# Minibinder designs against YigI

The target is the bacterial medium/long-chain acyl-CoA thioesterase YigI.

Target sequence: MKTVGASIIKVSAGEVSIRFRFDPDLTQQHGYIHAGIVSTVLDSACGYAAFSLMPDDAAVLTIEFKINLLSPAQGEWFEAIGRVKKPGRNITVTEGELYAHQGDTQKMVASMVGTMMAVYDRDQIHN

Starting binder sequence: SAIILKVKVKKDGNKIYVYAEEFDEDGENKTPYYDSVEVDYEENDGDIIKLKFSFEKDGEYFTPDAEFDKDLSLKKIIKIAAAILALLLS

Predicted structure:
């Protein structure tokens, strides 16, 4: 019986770290995290890293990203780190890294570069 | 594609209830949501705000932790935490 793993989120200005445990429900039969999950976690870490430097009333849109799947995402727990590379009022460039942890070993299993756009709460922007 | 998150906060005594709804760029709700996430928070040692979340989804209880720099506004901290939790629950 596996306990649903605790998630640890750390946020500072321009940097977000999301830690999560291996969960068989998130994996294929081989114990690897699906590429879709990898993409979603990295996009979130980068997007919220960008938001941390935006005005409080902004929303974040991912305009584009490229993800390199460097190794099978296998481990006991994972850490997605998103960092702002270049801030801007409208456009923020971010970089992300996903690490797999097994025992004392840490391995980068994916990397990302993402372009984020601030969207402000206005009628035409909402639509 | 674009993801729009709307975050609402309700304070009741010593507890903060936070929930987030995720919408696509067409305004369609992508994920049915819990009504709220109960949050206990504390400031320790000046530099870190710690949030302890308690919520239930599909009969399971989740109690993740989050740590934030004090330089971030509480409103931003709550928005980021709620959005990441909605992601982890989806």
């Amino acid at each position: 019986m596996k306990t649903v793993g605790a998630s640890i989120i750390k946020v500072s200005a321009g940097e977000v770290s999301i830690r999560f445990r291996f969960d068989p429900d998130l994996t294929q039969q081989h114990g690897y995290i699906h590429a879709g999950i990898v993409s979603t976690v990295l996009d979130s870490a980068c997007g919220y890293a960008a938001f941390s430097l935006m005005p409080d009333d902004a929303a974040v849109l991912t305009i584009e990203f490229k993800i390199n799947l460097l190794s099978p995402a296998q481990g006991e727990w994972f850490e997605a780190i998103g960092r702002v590379k270049k801030p801007g009022r409208n456009i923020t460039v971010t970089e992300g890294e996903l690490y797999a942890h097994q025992g004392d070993t840490q391995k980068m299993v994916a990397s990302m570069v993402g372009t984020m756009m601030a969207v402000y709460d206005r009628d035409q922007i909402h639509n | 594609s674009a993801i729009i998150l709307k975050v609402k906060v309700k304070k009741d005594g010593n507890k903060i209830y936070v929930y987030a709804e995720e919408f696509d760029e067409d305004g369609e709700n992508k994920t049915p949501y819990y009504d709220s996430v109960e949050v206990d928070y504390e400031e320790n040692d000046g530099d870190i705000i710690k949030l302890k979340f308690s919520f239930e989804k599909d009969g399971e209880y989740f109690t993740p932790d989050a740590e934030f720099d004090k330089d971030l506004s509480l409103k931003k901290i709550i928005k980021i935490a709620a959005a990441i939790l909605a992601l982890l629950l989806s």

All structures and binding outcomes here come from computational prediction, and none has been measured.

## 1. D65N/F68T

Binder Asp65 and Phe68 lie in the sixth strand. Their contacts are unknown, since the starting design cannot be placed reliably on the target. This design scores below the start. Its placement is also uncertain, so contacts cannot explain the result.

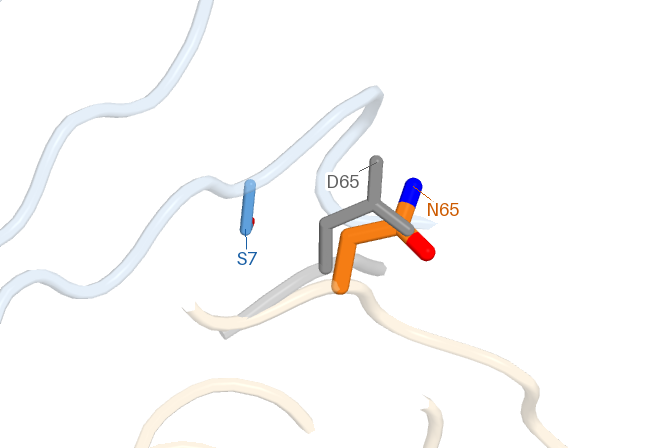
D65N near target Ser7, with the old side chain in gray, the new one in orange and target residues in blue. Here and below, any dashes link polar atoms that lie close in one sampled model; the description keeps to bonds found in a majority of the models.

## 2. A2V/D69W

Larger hydrophobic side chains replace binder Ala2, in a loop, and Asp69, in the sixth strand; neither has established contacts. Predicted affinity decreases. The added bulk yields no dependable binding mode, and the start remains the current lead.

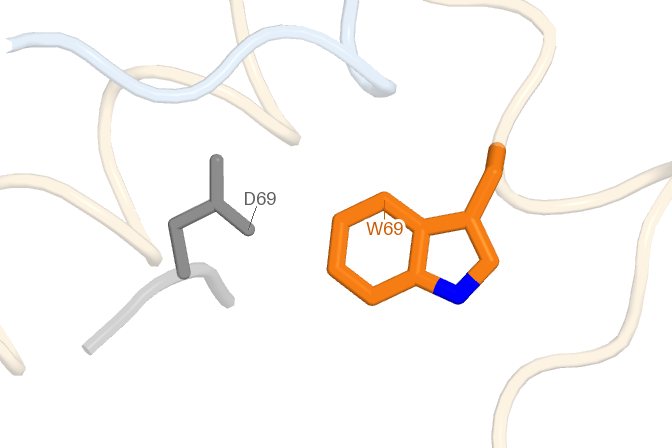
D69W, with the old binder overlaid on the new pose and no target residue close enough to draw.

## 3. A66E

Binder Ala66, another strand residue with no known partner, gains length and a negative charge. The design is inferior by the score. Glutamate is evidently unhelpful here, but the pose is too uncertain to show why.

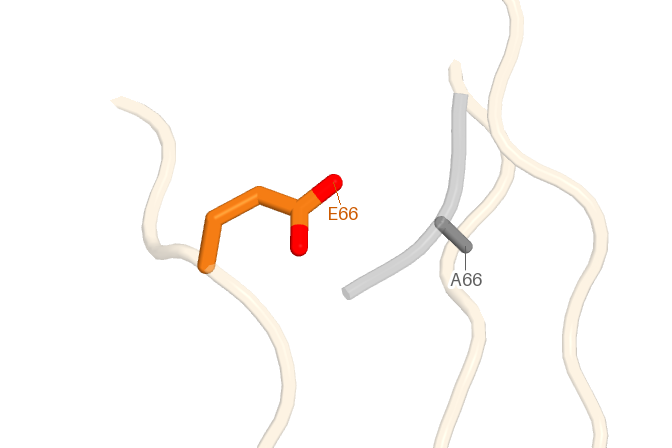
A66E, with the old binder overlaid on the new pose and no target residue within drawing range.

## 4. P64H/I80R

These mutations replace binder Pro64 in the strand and Ile80 in the helix, both without assigned contacts. The modelled interface deteriorates. There is still no trustworthy pose, and the effects of the histidine and arginine cannot be separated.

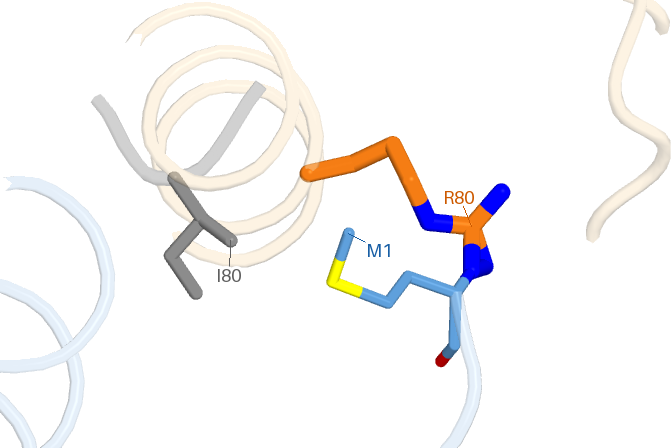
I80R near target Met1, with the old binder overlaid on the new pose.

## 5. D69Y/L87M

Binder Asp69 in the strand becomes aromatic, and Leu87 in the helix becomes more flexible. Neither has a defined partner in the current lead. The score is essentially unchanged, and the start is retained.

A pose does emerge, however. Binder Tyr69 forms a backbone hydrogen bond with target Val11 and rests against target Ser12, while binder Met87 grazes target Ser44.

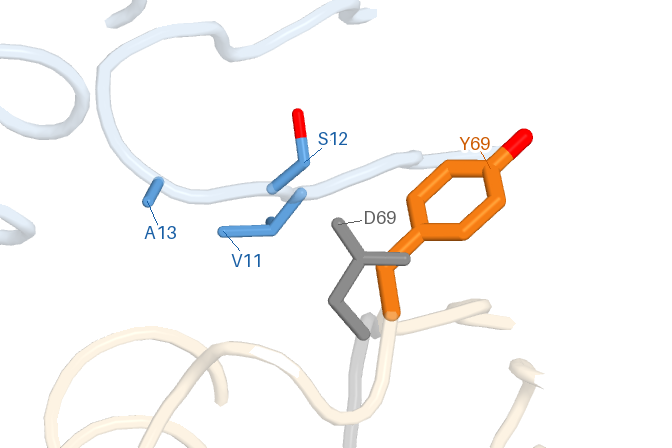
D69Y beside target Val11, Ser12 and Ala13.

## 6. D65I/L85A

Binder Asp65 in the strand becomes a branched hydrophobic residue, and Leu85 in the helix is trimmed. The contacts of both are undefined in the start. Predicted affinity increases, making this design the current lead.

Binder Ile65 forms backbone hydrogen bonds with target Ser7 and Ile9, pairing the two strands, while binder Ala85 has no consistent partner. Isoleucine favors an extended backbone much more than aspartate or asparagine does, which may stabilize the pairing. The two mutations arrive together, so their shares are unknown.

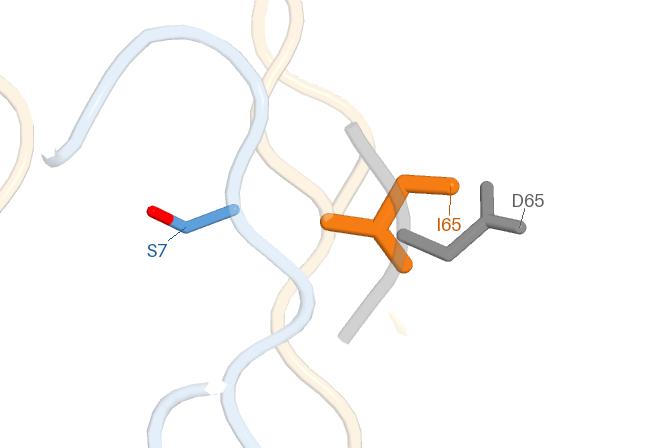
D65I next to target Ser7.

## 7. T63M/E67Y

In the current lead, binder Thr63 only brushes target Gly5. Binder Glu67 pairs through its backbone with target Ile9 and Val11 and lies against target Lys10. The design scores below the lead.

Binder Met63 makes no lasting contact, while Tyr67 keeps the pairing and adds target Ile8 to its neighbors. Possible costs are the loss of a strand-favoring threonine and of a negative charge near the target's lysine.

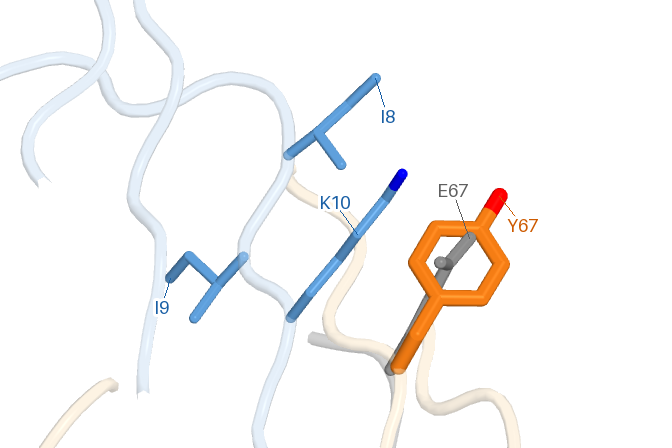
E67Y with target Ile8, Ile9 and Lys10.

## 8. I65S/A83V

Binder Ile65 hydrogen-bonds to the backbone of target Ser7 and Ile9, and Ala83 in the binder helix touches target Tyr48. With both replaced, predicted affinity decreases sharply.

The binder can no longer be placed reliably. Serine may support the strand poorly, as aspartate and asparagine appear to, and branched valine is a weaker helix former than alanine. Either could contribute.

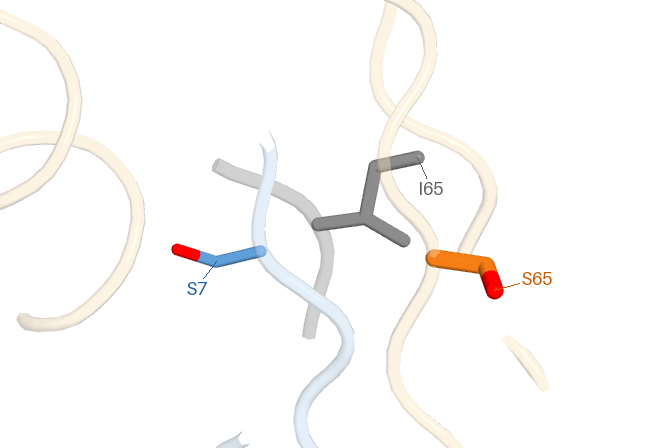
I65S next to target Ser7.

## 9. P64M

Binder Pro64 sits in the pairing strand, making only glancing contact with target Gly5 and Ser7. The modelled interface improves, and P64M joins the current lead.

The pose shifts, and binder Met64 settles against target Ile9. Binder Thr63 gains contact with target Ala6 and a backbone hydrogen bond to target Ser7, and binder Ala66 also reaches target Ile9. Binder Lys75 loses touch with target Asp56. Removing proline probably lets the strand extend regularly. Histidine brought no gain here in design 4, albeit with I80R and a different lead, so methionine's hydrophobic reach may matter too.

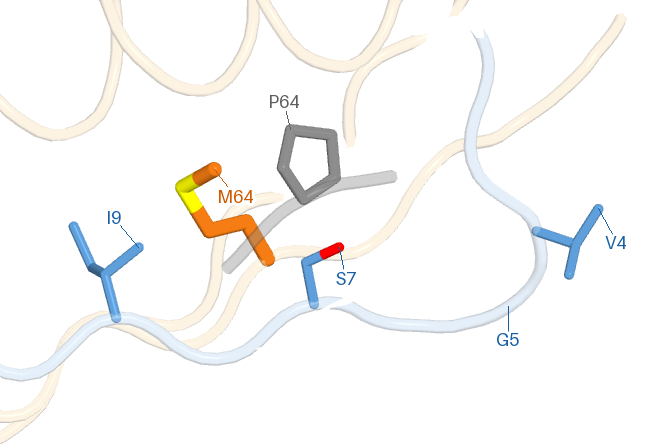
P64M among target Val4, Gly5, Ser7 and Ile9.

## 10. K76R/L88I

Both mutations are in the binder helix. Lys76 lies against target Phe51 and Ser52, hydrogen-bonds to the backbone of target Ser52 and Met54, and forms a salt bridge with target Asp56. Binder Leu88 touches target Met1, Thr3 and Ile18, with a backbone hydrogen bond to Thr3. The design is far inferior by the score.

No reliable pose survives these conservative changes. Arginine's broad, flat tip may not fit the polar site that holds lysine, or isoleucine's branching may disturb the helix end.

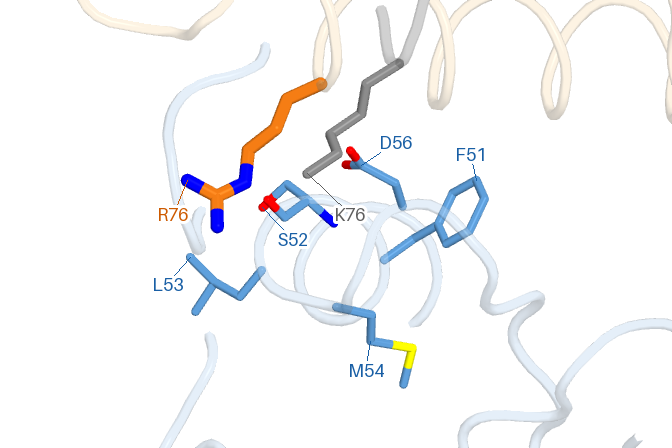
K76R with target Phe51, Ser52, Leu53, Met54 and Asp56.

## 11. E67W

Binder Glu67, paired with target Ile9 and Val11 and adjacent to target Lys10, becomes tryptophan. Predicted affinity decreases.

Binder Trp67 keeps all these contacts, but binder Ile77 loses target Val11. As with tyrosine in design 7, a bulky ring may be a poor exchange for a negative charge beside the target's lysine, even though no salt bridge was modelled there.

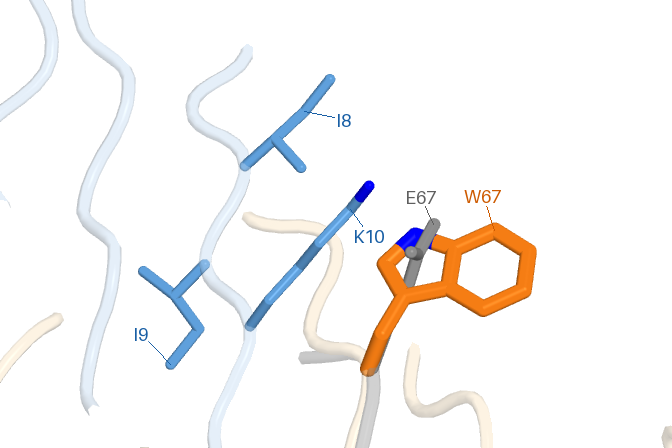
E67W with target Ile8, Ile9 and Lys10.

## 12. E67P

Proline now replaces binder Glu67, whose backbone bonds to target Ile9 and Val11 and whose neighbor is target Lys10. The modelled interface deteriorates severely.

Binder Pro67 still touches target Lys10, but the backbone bonds vanish. Target Val11 also loses its contacts with binder Phe68 and Ile77 and its hydrogen bond with binder Asp69. New links from binder Asp69 to the target Ala13 backbone, and from binder Leu72 to target Ser52, do not compensate. Proline has no amide hydrogen to donate, which likely unzips this end of the pairing.

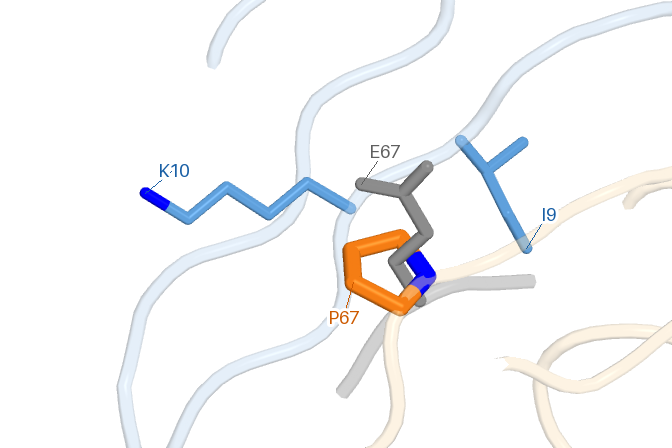
E67P beside target Ile9 and Lys10.

## 13. D69Y

Binder Asp69, at the end of the pairing strand, bonds to the backbone of target Val11 and touches target Ser12. With tyrosine as the only change, the design scores below the current lead.

The ring finds no new partner and the existing contacts persist, leaving the decline unexplained.

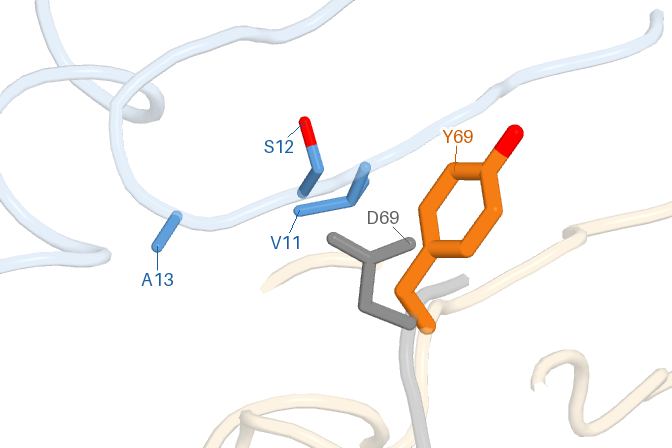
D69Y near target Val11, Ser12 and Ala13.

## 14. L72I/A83N

Binder Leu72, in the loop between strand and helix, touches target Val11, Ser12 and Ala13. Binder Ala83 meets target Tyr48. The design is superior by the score, and both mutations enter the current lead.

Binder Ile72 keeps target Val11 and Ser12 but not Ala13, and binder Asn83 stays against target Tyr48. Binder Leu88 loses target Ile18. Since no contact is added, the gain has no clear structural explanation and cannot be assigned to either mutation.

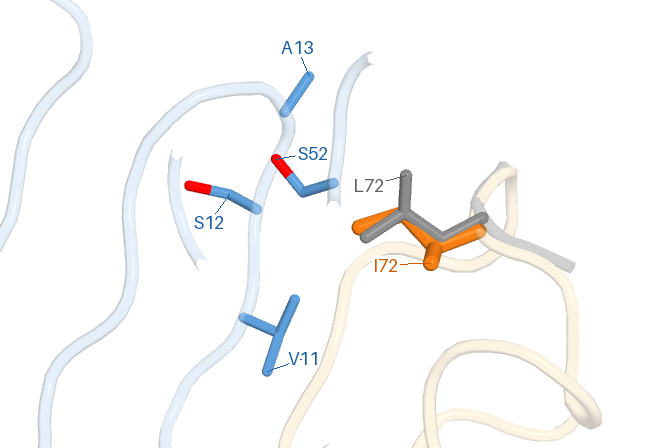
L72I with target Val11, Ser12, Ala13 and Ser52.

## 15. A66L/D69N

In the pairing strand, binder Ala66 touches target Ile9, while binder Asp69 bonds to target Val11 and contacts Ser12. Predicted affinity decreases markedly.

Binder Leu66 still meets target Ile9, and binder Asn69 keeps the backbone bond but loses target Ser12. Binder Ile65 gains target Ile8, and binder Leu88 regains target Ile18. Position 66 may have little room, which would also fit the glutamate result, although losing the aspartate at 69 could matter as much.

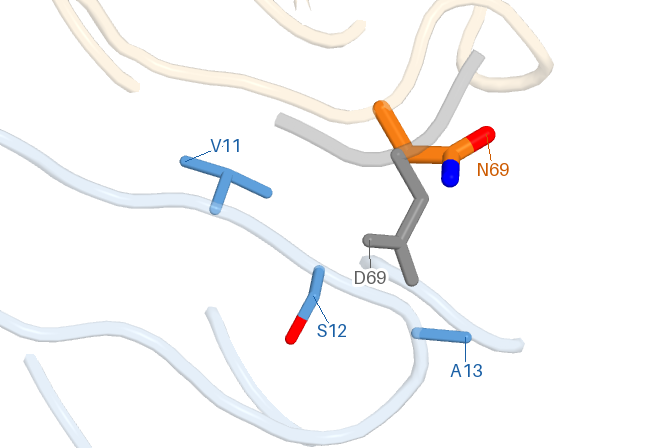
D69N near target Val11, Ser12 and Ala13.

## 16. D71N/L87M

Binder Asp71 is a loop residue with no consistent target partner, and binder Leu87 in the helix touches target Thr40. The modelled interface improves, and this design becomes the current lead.

Binder Asn71 remains free of stable contacts, while Met87 reaches both Thr40 and Val41 on a target helix. The strand pairing also lengthens: binder Glu60 touches target Val4, and binder Tyr61 meets target Met1 and bonds to the Val4 backbone. Flexible methionine may fit this surface better, but it brought no net gain alongside D69Y in design 5, and D71N may contribute.

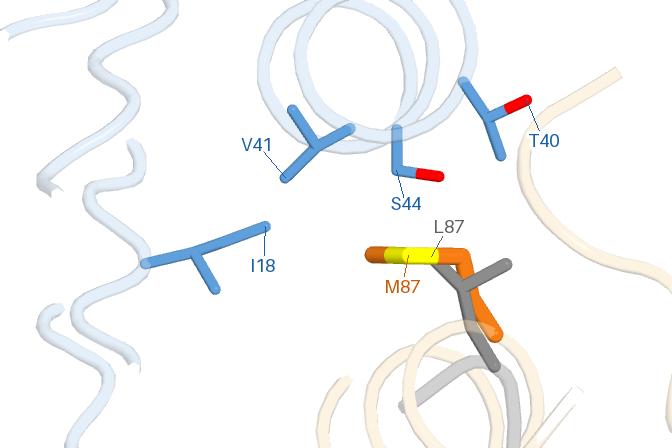
L87M among target Ile18, Thr40, Val41 and Ser44.

## 17. Y33E/D69Y

Binder Tyr33 lies in a loop without lasting target contact. Binder Asp69 still bonds to target Val11 and touches Ser12. The design scores far below the current lead.

Local contacts are unchanged, but the strand's other end rearranges. Binder Glu60 trades target Val4 for a salt bridge with target Lys2, and binder Tyr61 loses target Met1 and its backbone bond to Lys2. Binder Met87 and Leu88 now touch target Met1. D69Y was already unfavorable alone, and Y33E might add an indirect cost through the binder's fold.

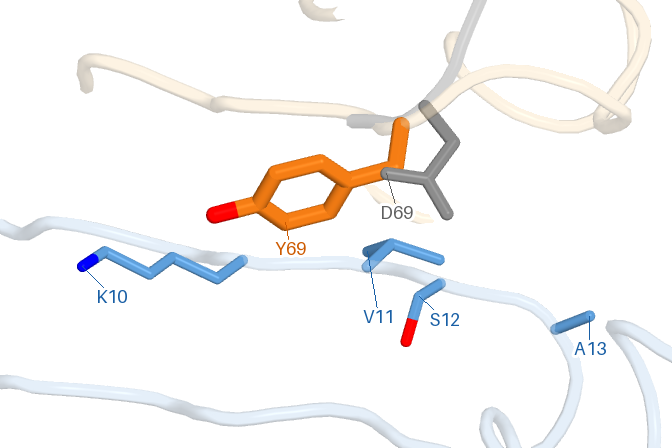
D69Y with target Lys10, Val11, Ser12 and Ala13.

## 18. D69Y/A81V

Binder Asp69, in contact with target Val11 and Ser12, is mutated along with binder Ala81, a helix residue that just grazes target Ile9. The result is inferior by the score.

Binder Tyr69 keeps target Ser12 but loses the Val11 hydrogen bond, and binder Val81 gains no firmer hold on target Ile9. Binder Thr63 picks up target Ala6, but binder Glu60 loses target Val4, and binder Tyr61 loses target Met1 and its bond to Lys2. Fraying at both ends of the pairing may explain the decline.

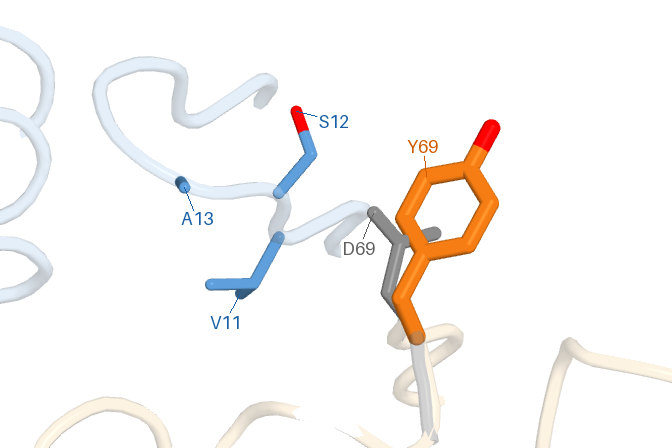
D69Y alongside target Val11, Ser12 and Ala13.

## 19. E60K/Y61K

At the start of the pairing strand, binder Glu60 touches target Val4. Binder Tyr61 touches target Met1 and bonds to the backbone of target Lys2 and Val4. Predicted affinity is about level, so the current lead stays.

Neither lysine holds a consistent contact. Binder Phe62 loses target Ala6 and binder Met64 loses target Ser7, while binder Lys79 gains a hydrogen bond to the target Ala58 backbone. Contacts with the target's N-terminus may therefore be worth little, or the new bond may offset their loss.

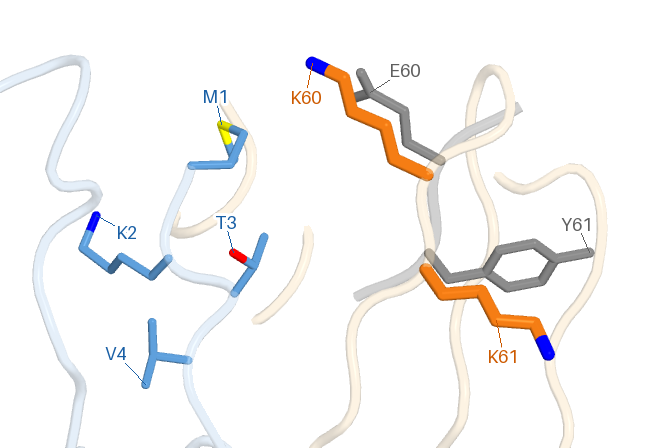
E60K/Y61K near target Met1, Lys2, Thr3 and Val4.

## The final design

Design 16 is the best overall, carrying P64M/D65I/D71N/L72I/A83N/L85A/L87M. It scores far above the start, and its interface is predicted with confidence.

Final binder sequence: SAIILKVKVKKDGNKIYVYAEEFDEDGENKTPYYDSVEVDYEENDGDIIKLKFSFEKDGEYFTMIAEFDKNISLKKIIKIAANIAAMLLS

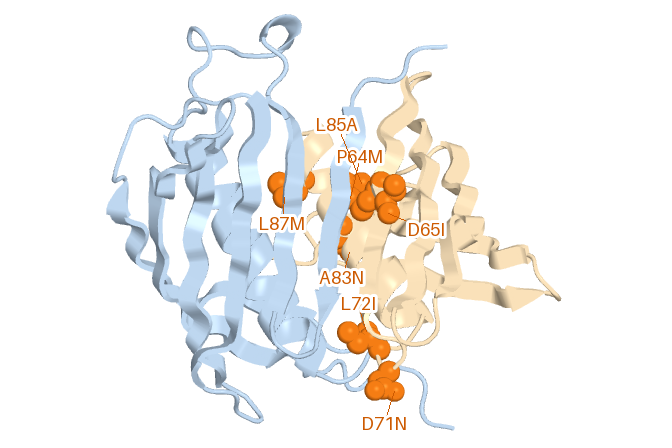
The final complex, with the target in pale blue, the binder in pale orange and side chains that differ from the start as orange spheres.

## What the predictions favor

The predictions favor a binder strand that pairs with target Gly5 to Val11 through the backbone of binder positions 63, 65, 67 and 69. The preferred side chains are strand-forming isoleucine at 65, hydrophobic methionine at 64, small alanine at 66, and acidic residues at 67 and 69. Positions 60 and 61 appear more tolerant.

The binder helix supplies a second surface. Its Ile77, Ile80, Ile84 and Leu88 together cover target Ile9, Val11, Ile18, Phe20, Tyr48 and Phe51. Binder Asn83 meets target Tyr48, and flexible Met87 reaches target Thr40 and Val41. Binder Lys76 provides a polar anchor to target Asp56 and the nearby backbone.

The clearest things to avoid are proline within the pairing strand and aromatic replacements at binder positions 67 and 69. Small polar residues at 65, larger residues at 66 and even conservative changes at 76 or 88 also look unfavorable, though most of that evidence comes from paired mutations.